Student: The target is bacterial 2-C-methyl-D-erythritol 2,4-cyclodiphosphate synthase: MRIGYGYDVHPLGPGRKLILGGIEIPHDKGLLGHSDSDVLVHAVCDALLGAMGEGDLGRHYPSSDQRYKDISSLTLLADVAAKLKAKGYRVGNIDTVIVAQAPRLGGYLAAMGKRLAETLGIDAGLVNVKVKSGEGLDAVGNEAGMIAHAVCLIESS
The starting antibody Fv, numbered sequentially along each chain, is: VH: QVQLVQSGGGVVQPRRSLRLSCAASGFTFSNSFMHWVRQAPGKGLEWVAVIAPFFGTPYYADSVKGRFTVSRDNSKNTLYLQMNSLRAEDTSVYYCARVSEESIVSGGGRSGLDTWGQGTLVTVSS VL: QPVLTQPPSASGSPGQRVTISCSGSSSNIGYQPVNWYQQLPGTAPKLLIYSNNKRPSGVPDRFSGSKSGTSASLAISGLQSEDEAVYYCAALDSSSTSFIVFGGGTKLTVL

Here is the predicted structure of the unmutated complex.
């Protein structure tokens, strides 16, 4: 068994859709970055790459590379999942948290988990998505950004 | 328009080699998973191979592993299948097919083959 | 034996409704999206249904898909002569070395 951990943070700003866990969420701001900036999917990718000993997203999908501009983060996750299968690993489980002040995310968490699981090719019961408030503190609490954390277990299959 | 145009194929003797090509147009080839699926005469569909978009990670059915190599050339928008050590049971129509980014984001997972080539017949006969 | 099991044939008269079953397991249909393909005689397969019940652009709404437990079903209402084809279900399978597993196919005859 091997564990992996992923962390990602992106600023919020106007002019972008808010996409988390592959789900578009109505909001007047979205996460900024080179790809669709899905902070949850990025954290999951980093956890899986870390569990395989393959570094992180930045090593494999540099933000300086124009080929990845505006790419769906779910496509990156699908690519990581293919690598997992080819290396003879399977996902044991994945636990995640999004740290966000607004909007309210509770009604979207099940859909996020389902979309992650579909993309990974695993049972939705193996993926858990949680949310925590920024508590009005710091950049997240002032709605300047969002954070995601992911922990995974992978096993030889 | 999204299109996959196949070439290569033909009649070959056992233990010989053949390379199939699949030329893509009308979509961002480099962002798509590309698959090969075959169909023996009068039979059903059998999955053969996939190549991932970014890592380029290949994966193969057990029946072809070690004999077939899938590859892609993103500068030419072309998918290839190199078939070595051909056997009579490899006789099939070979299709290339795509899983698009749109298929993944809309919940089709990694297996929604949303565009198919026209098929290329490979006959392995002694 | 195909990993996904379909009846080898089905038939119906024009205007009728026909269903085609697809039986799998917890390692595939149980938690993976089911896709359906139509293969008209002498042609390449075409994606008909994806994500269990969604239709690509250009597929008429008389084609519908459903999934319950480890089984999926394709329904064709208002049957037309051009629907005569072979229909395949497919999904990822976590228990096999294959990436995609297909059903054996169901040949639909329009009487």
């Amino acid at each position: 068994m091997r564990i992996g951990y992923g962390y990602d943070v992106h600023p919020l700003g106007p002019g972008r859709k808010l996409i988390l866990g592959g789900i578009e969420i109505p909001h007047d701001k979205g996460l900024l970055g080179h790809s669709d900036s899905d902070v949850l999917v990025h954290a999951v990718c980093d956890a899986l790459l870390g569990a395989m000993g393959e570094g992180d997203l930045g090593r494999h999908y540099p933000s300086s590379d124009q080929r990845y501009k505006d790419i769906s983060s779910l496509t990156l996750l699908a690519d990581v999942a293919a690598k997992l299968k080819a290396k003879g690993y399977r996902v044991g489980n994945i636990d995640t948290v999004i740290v966000a002040q607004a909007p309210r995310l509770g009604g979207y968490l099940a859909a996020m988990g389902k979309r992650l699981a579909e993309t990974l090719g695993i049972d939705a019961g193996l993926v858990n998505v949680k949310v925590k408030s920024g508590e009005g503190l710091d950049a997240v609490g002032n709605e300047a950004g969002m954070i995601a954390h992911a922990v995974c277990l992978i096993e030889s299959s | 328009q999204v299109q996959l145009v196949q070439s290569g194929g033909g009649v070959v003797q056992p233990r010989r080699s053949l390379r199939l090509s699949c030329a893509a147009s009308g979509f961002t080839f480099s962002n798509s998973f590309m698959h090969w699926v075959r169909q023996a005469p009068g039979k059903g569909l059998e999955w053969v191979a996939v190549i991932a978009p970014f890592f380029g990670t290949p994966y193969y059915a057990d029946s072809v592993k070690g004999r077939f190599t899938v590859s892609r050339d993103n500068s030419k928008n072309t998918l290839y299948l190199q078939m070595n050590s051909l056997r009579a049971e490899d006789t099939s129509v070979y299709y290339c097919a795509r899983v698009s980014e749109e298929s993944i984001v809309s919940g089709g997972g990694r297996s929604g083959l949303d565009t198919w080539g026209q098929g290329t017949l490979v006959t392995v006969s002694s | 034996q195909p990993v996904l099991t379909q009846p080898p044939s089905a038939s119906g008269s024009p205007g009728q409704r026909v269903t085609i079953s697809c039986s799998g397991s917890s390692s595939n249909i149980g938690y993976q999206p089911v896709n359906w393909y139509q293969q008209l005689p002498g042609t390449a397969p075409k994606l008909l249904i994806y994500s269990n019940n969604k239709r690509p652009s250009g597929v008429p709404d008389r084609f519908s898909g459903s999934k319950s437990g480890t089984s999926a079903s394709l329904a064709i209402s208002g049957l037309q002569s051009e629907d005569e084809a072979v229909y395949y279900c497919a999904a990822l399978d976590s228990s096999s070395t294959s990436f995609i597993v297909f059903g054996g196919g169901t040949k639909l005859t329009v009487l």

Tutor: All structures and binding outcomes here are predictions, with no measurements behind them.

Student: How does the candidate with heavy-chain G109Y and light-chain D93G fare against the start, our reference?

Tutor: It is predicted to fare far worse. Glycine grazes target E118, while tyrosine rests on T119, and neighbouring heavy-chain R110 loses target A78, A81 and T119, suggesting crowding. Light-chain 93 skims target K85 either way, but could share the blame.

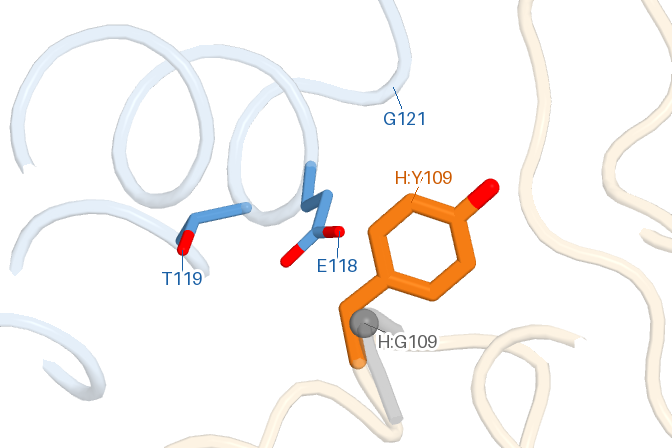
Heavy-chain G109Y near target E118, T119 and G121, with the old side chain gray, the new orange and target residues blue. In every panel, a dashed line is a polar contact in that particular model; only those that persist from model to model count as bonds in the text.

Student: What's the binding outcome of heavy-chain T57V and G107Q?

Tutor: A predicted reduction. Valine settles against target K83, which threonine only brushes, but glutamine gives up glycine's faint contact with target R115 and E118. Heavy-chain R110 also leaves target A81.

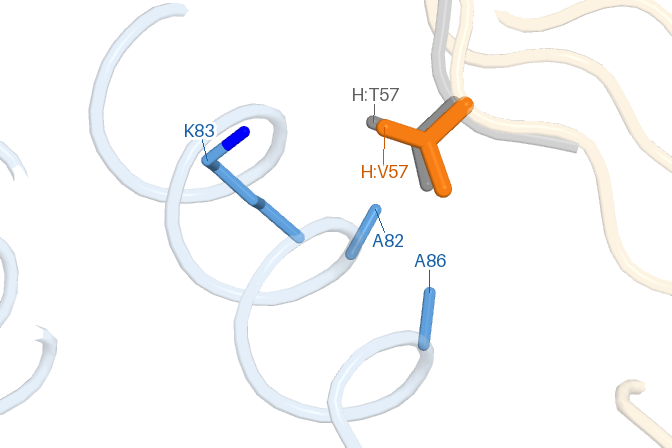
Heavy-chain T57V beside target A82, K83 and A86.

Student: How do heavy-chain P53D and light-chain Y31F look?

Tutor: Poor; modelled binding deteriorates sharply. In the reference, proline lies against target D79 and tyrosine against D123. The candidate cannot be placed reliably, so repulsion between the new aspartate and target D79 is only a guess.

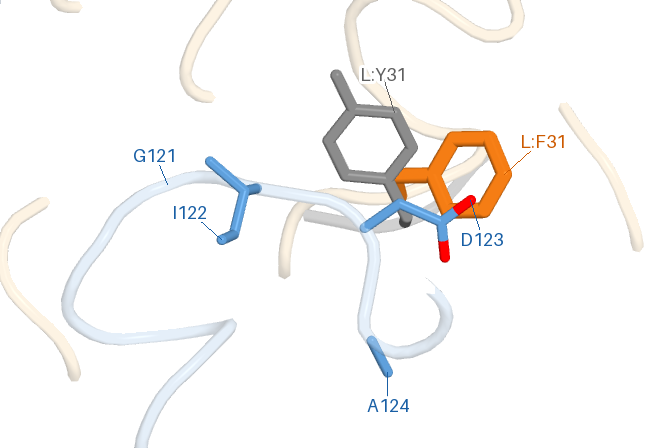
Light-chain Y31F, overlaid on the earlier pose, near target G121, I122 and D123.

Student: Classify the effect of heavy-chain F54N and G107L on binding.

Tutor: Decreased, by prediction. Phenylalanine nestles among target Y61, Y68, I71, T75, L76 and D79, whereas small, polar asparagine hardly reaches I71 and T75, probably leaving this largely hydrophobic pocket unfilled. Leucine finds target A82, but the pose shifts and heavy-chain E101 loses its hydrogen bonds to target S72 and T75.

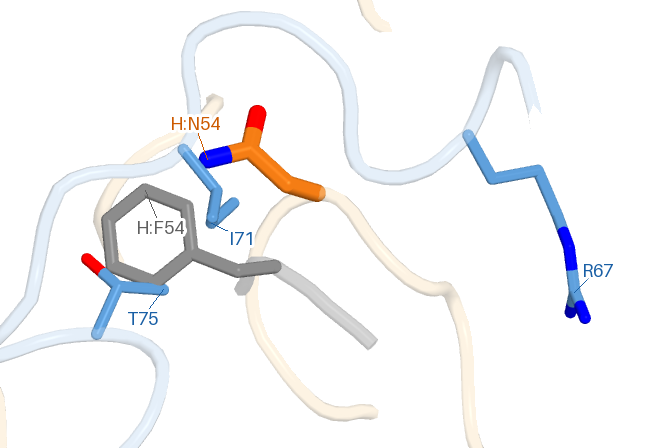
Heavy-chain F54N near target R67, I71 and T75, with the old binder overlaid on the new pose.

Student: How do heavy-chain F33Y and R110N fare?

Tutor: Far worse, as computed. Originally, phenylalanine covers target A78 and A82, and arginine hydrogen-bonds to the backbone of target T119 and L120. Asparagine may be too short for that, but there is no trustworthy pose to explain the loss.

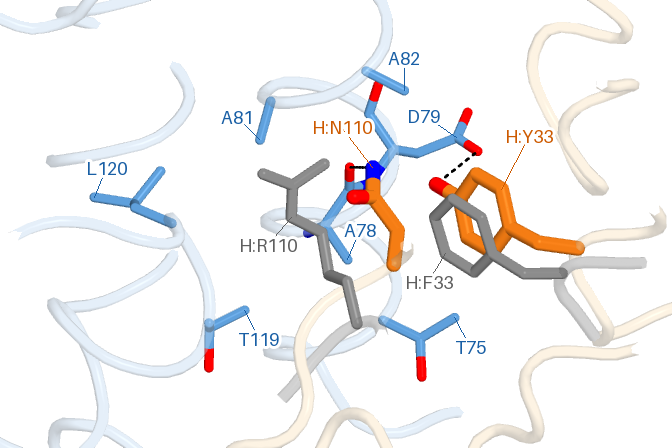
Heavy-chain R110N and F33Y near target A78, A82, T119 and L120.

Student: What's the outcome of heavy-chain S106R with light-chain Y31S?

Tutor: A predicted improvement, making this candidate the reference. The contacts don't explain it: heavy-chain 106 still only grazes target R115, and light-chain 31 still sits against target D123.

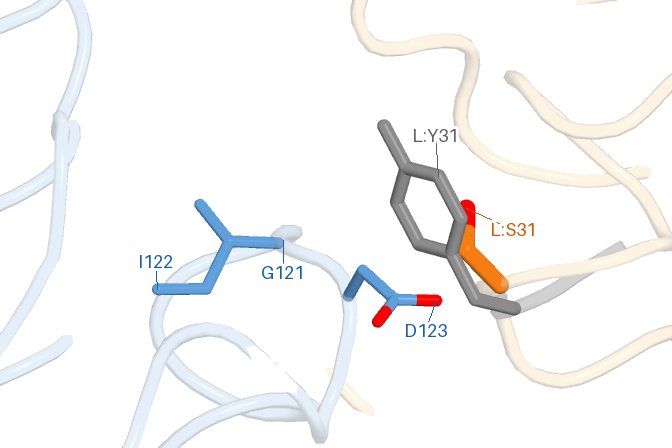
Light-chain Y31S beside target G121, I122 and D123.

Student: How do heavy-chain N31R and P58T look?

Tutor: Promising: predicted binding improves, and both join the reference. Where asparagine makes only glancing contacts, the longer arginine hydrogen-bonds to the backbone of target R67 and K69 and leans on I71. Heavy-chain 58 stays marginal at target A86, so arginine seems the likelier contributor, though neither substitution is tested alone.

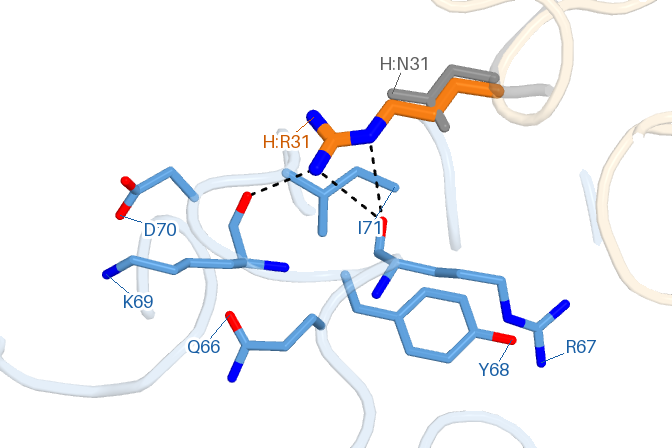
Heavy-chain N31R beside target R67, K69 and I71.

Student: How would you classify heavy-chain F54R with G107Y?

Tutor: Predicted binding is greatly decreased. Arginine reaches target H60 and keeps Y61 and Y68, but abandons I71, T75, L76 and D79. It also approaches target R67, where like charges probably repel. Tyrosine, like glycine, scarcely meets target R115 and E118.

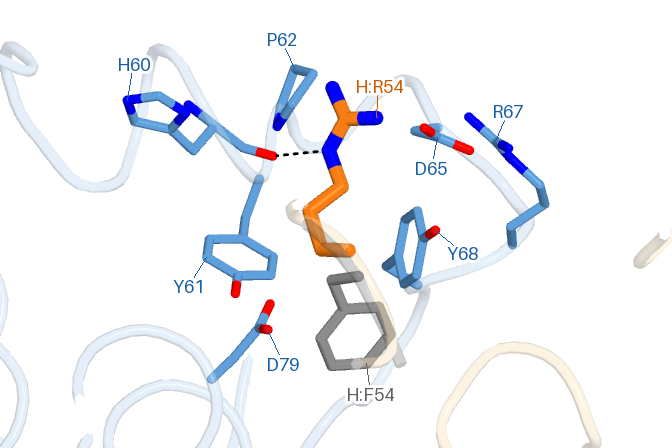
Heavy-chain F54R among target H60, Y61, R67 and Y68.

Student: How do heavy-chain R31Y and V105G fare?

Tutor: Worse, in the predictions. Tyrosine preserves the hydrogen bonds to target R67 and K69, but rests on R67 instead of I71. Glycine retains valine's backbone bond to target R115. Lost packing or a floppier CDR-H3 loop could be responsible.

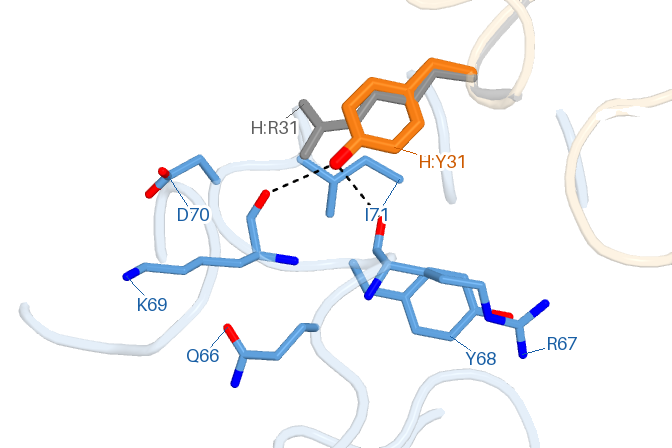
Heavy-chain R31Y beside target R67, K69 and I71.

Student: What's the outcome of light-chain L92S and S96K?

Tutor: An improvement in computed binding, so both enter the reference. Lysine's backbone hydrogen-bonds to target K85, which the old serine only skims, while light-chain 92 remains peripheral at target G121. Light-chain Q32 gains a bond to the backbone of target I122, and heavy-chain R110 trades target A78 for G121, nearing positively charged K85. Some other heavy-chain packing disappears, so the benefit may come from an overall resettling.

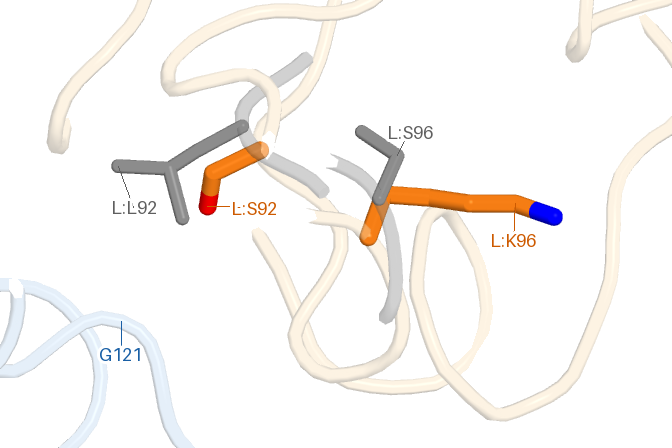
Light-chain S96K and L92S with target G121.

Student: How do heavy-chain R106S and R110G look?

Tutor: Poor; expected binding deteriorates. Heavy-chain 106 brushes target R115 either way, but glycine at 110 forfeits arginine's bond to the target L120 backbone and its contact with G121. That plausibly outweighs any relief of repulsion from target K85.

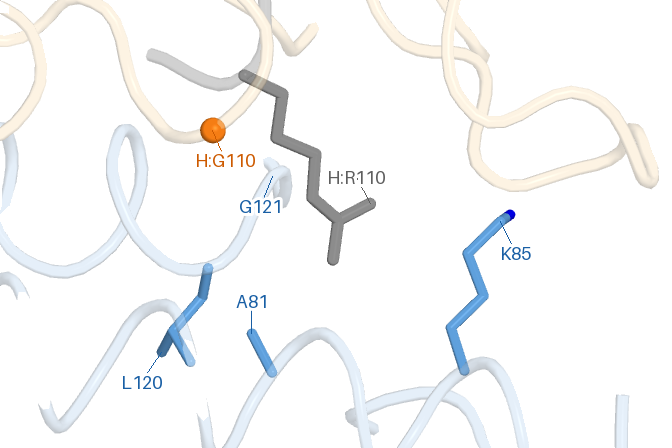
Heavy-chain R110G near target K85, L120 and G121.

Student: Classify heavy-chain G107D with light-chain S31D.

Tutor: Strongly decreased, by prediction. Heavy-chain 107 remains at the edge of target E118, and light-chain 31 withdraws from target D123 to graze G121. Both substitutions put acids near target acids, so repulsion is a reasonable inference.

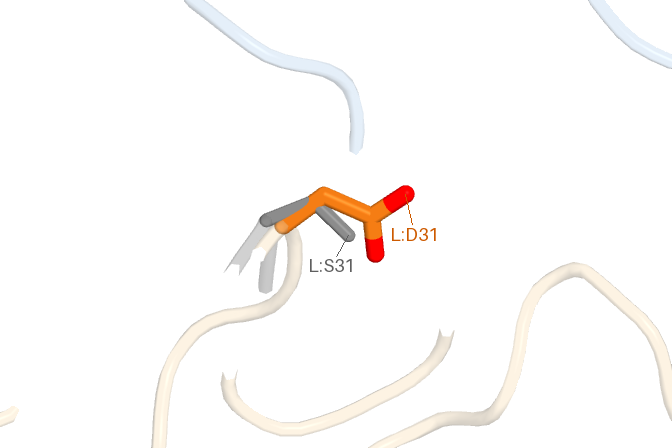
Light-chain S31D, with the old binder overlaid on the new pose and no target residue close enough to draw.

Student: How does heavy-chain F33Y fare with light-chain S31N?

Tutor: Far worse, as modelled. Tyrosine keeps target A78 and adds hydrogen bonds to the backbone there and at D79; asparagine keeps target D123 and adds I122. However, heavy-chain E101 and R110 lose their bonds to target T75 and L120, respectively. The new contacts may come at the expense of more useful ones.

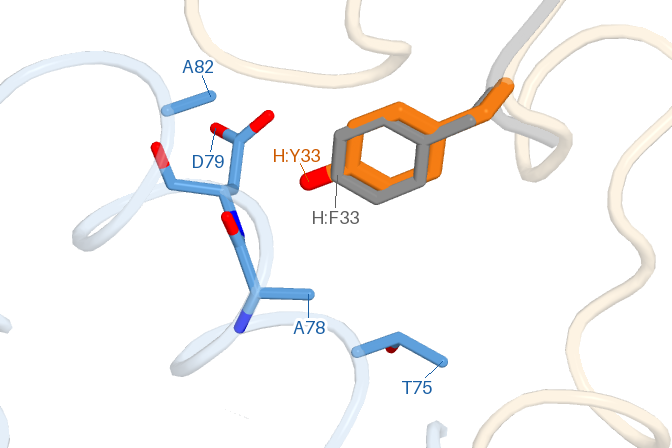
Heavy-chain F33Y beside target T75, A78, D79 and A82.

Student: What's the outcome of heavy-chain F33L with light-chain S31L?

Tutor: A large predicted reduction. The heavy-chain leucine loses phenylalanine's hold on target A78, while the light-chain leucine maintains contact with target D123. The same bonds to target T75 and L120 vanish, so phenylalanine may help position the heavy chain, though the substitutions cannot be separated.

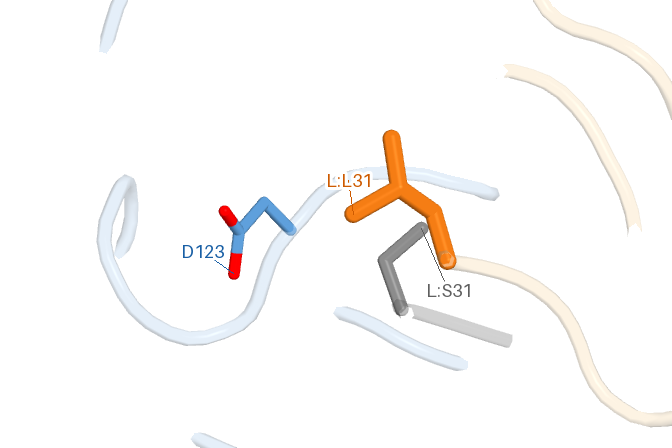
Light-chain S31L beside target D123.

Student: How do heavy-chain R31L and G109L look?

Tutor: Poor; computed binding falls steeply. Leucine at 31 retains target I71, but its side chain cannot hydrogen-bond to R67 or K69. Leucine at 109 adds only glancing contacts, and heavy-chain R110 loses target L120. As with G109Y, bulk here may disturb the adjacent arginine.

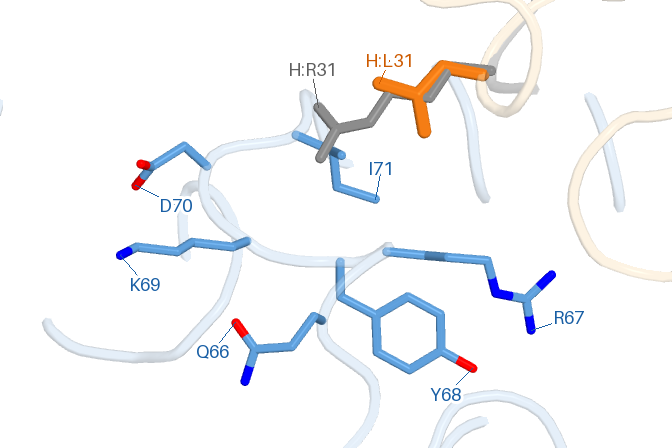
Heavy-chain R31L beside target R67, K69 and I71.

Student: Classify heavy-chain F54I with light-chain T97P.

Tutor: Essentially unchanged in predicted binding, so the reference stays. Isoleucine loses target T75 and L76 but holds Y61, Y68, I71 and the backbone bond to D79. Unlike asparagine or arginine, it apparently supplies enough hydrophobic surface. Proline, like threonine, hardly meets target K85.

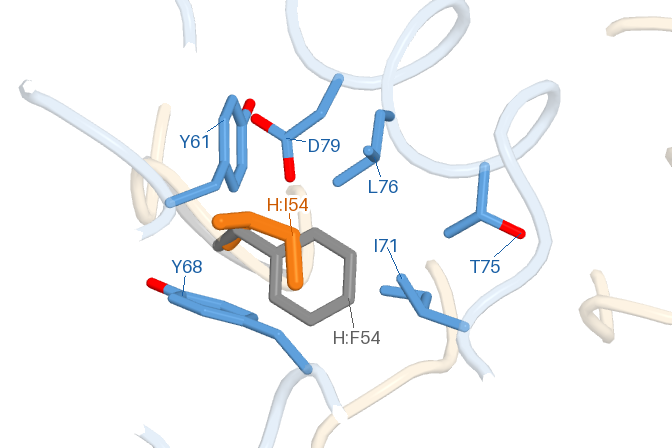
Heavy-chain F54I among target Y61, Y68, I71 and D79.

Student: How do light-chain S31N and Q32Y fare?

Tutor: Far worse, by prediction. Asparagine adds a backbone-to-backbone bond with target D123, but tyrosine lies against target G121 and I122 without glutamine's hydrogen bond. Heavy-chain R110 also switches its bond from target L120 to A81, suggesting a poorer fit around this loop.

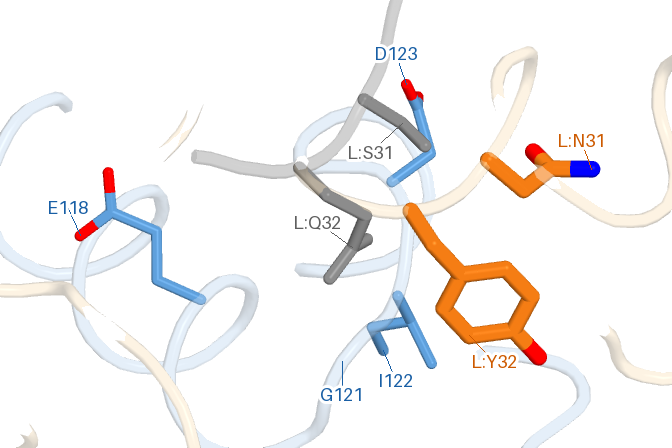
Light-chain Q32Y and S31N near target E118, G121, I122 and D123.

Student: Which design comes out best overall?

Tutor: The one carrying heavy-chain N31R, P58T and S106R with light-chain Y31S, L92S and S96K. It is predicted to bind far better than the start, with a confidently modelled interface: VH: QVQLVQSGGGVVQPRRSLRLSCAASGFTFSRSFMHWVRQAPGKGLEWVAVIAPFFGTTYYADSVKGRFTVSRDNSKNTLYLQMNSLRAEDTSVYYCARVSEESIVRGGGRSGLDTWGQGTLVTVSS VL: QPVLTQPPSASGSPGQRVTISCSGSSSNIGSQPVNWYQQLPGTAPKLLIYSNNKRPSGVPDRFSGSKSGTSASLAISGLQSEDEAVYYCAASDSSKTSFIVFGGGTKLTVL

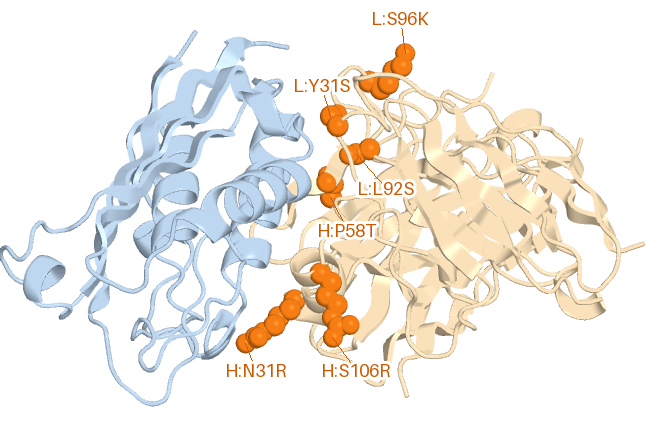
The final complex, with the target pale blue, the binder pale orange and side chains that differ from the start as orange spheres.

Student: What does this target want from a binder?

Tutor: The predictions favor hydrophobic side chains in CDR-H2. Heavy-chain F54 sits among target Y61, Y68 and I71, with isoleucine apparently tolerated, and heavy-chain F55, never varied, covers target L49, H60 and V80. Nearby, heavy-chain F33 rests on target A78.

Around that core, they favor long polar side chains that reach the target's backbone: heavy-chain R31 to R67 and K69, heavy-chain E101 to S72, heavy-chain R110 to L120, and light-chain Q32 to I122. Light-chain K96 bonds to target K85 through its own backbone, and small light-chain S31 fits beside target D123.

Because substitutions come in pairs, individual lessons remain inferences. Still, the predictions discourage polar or charged residues at heavy-chain 54, replacing the glycines at heavy-chain 107 and 109, acids near target E118 and D123, and new contacts that displace the existing hydrogen bonds.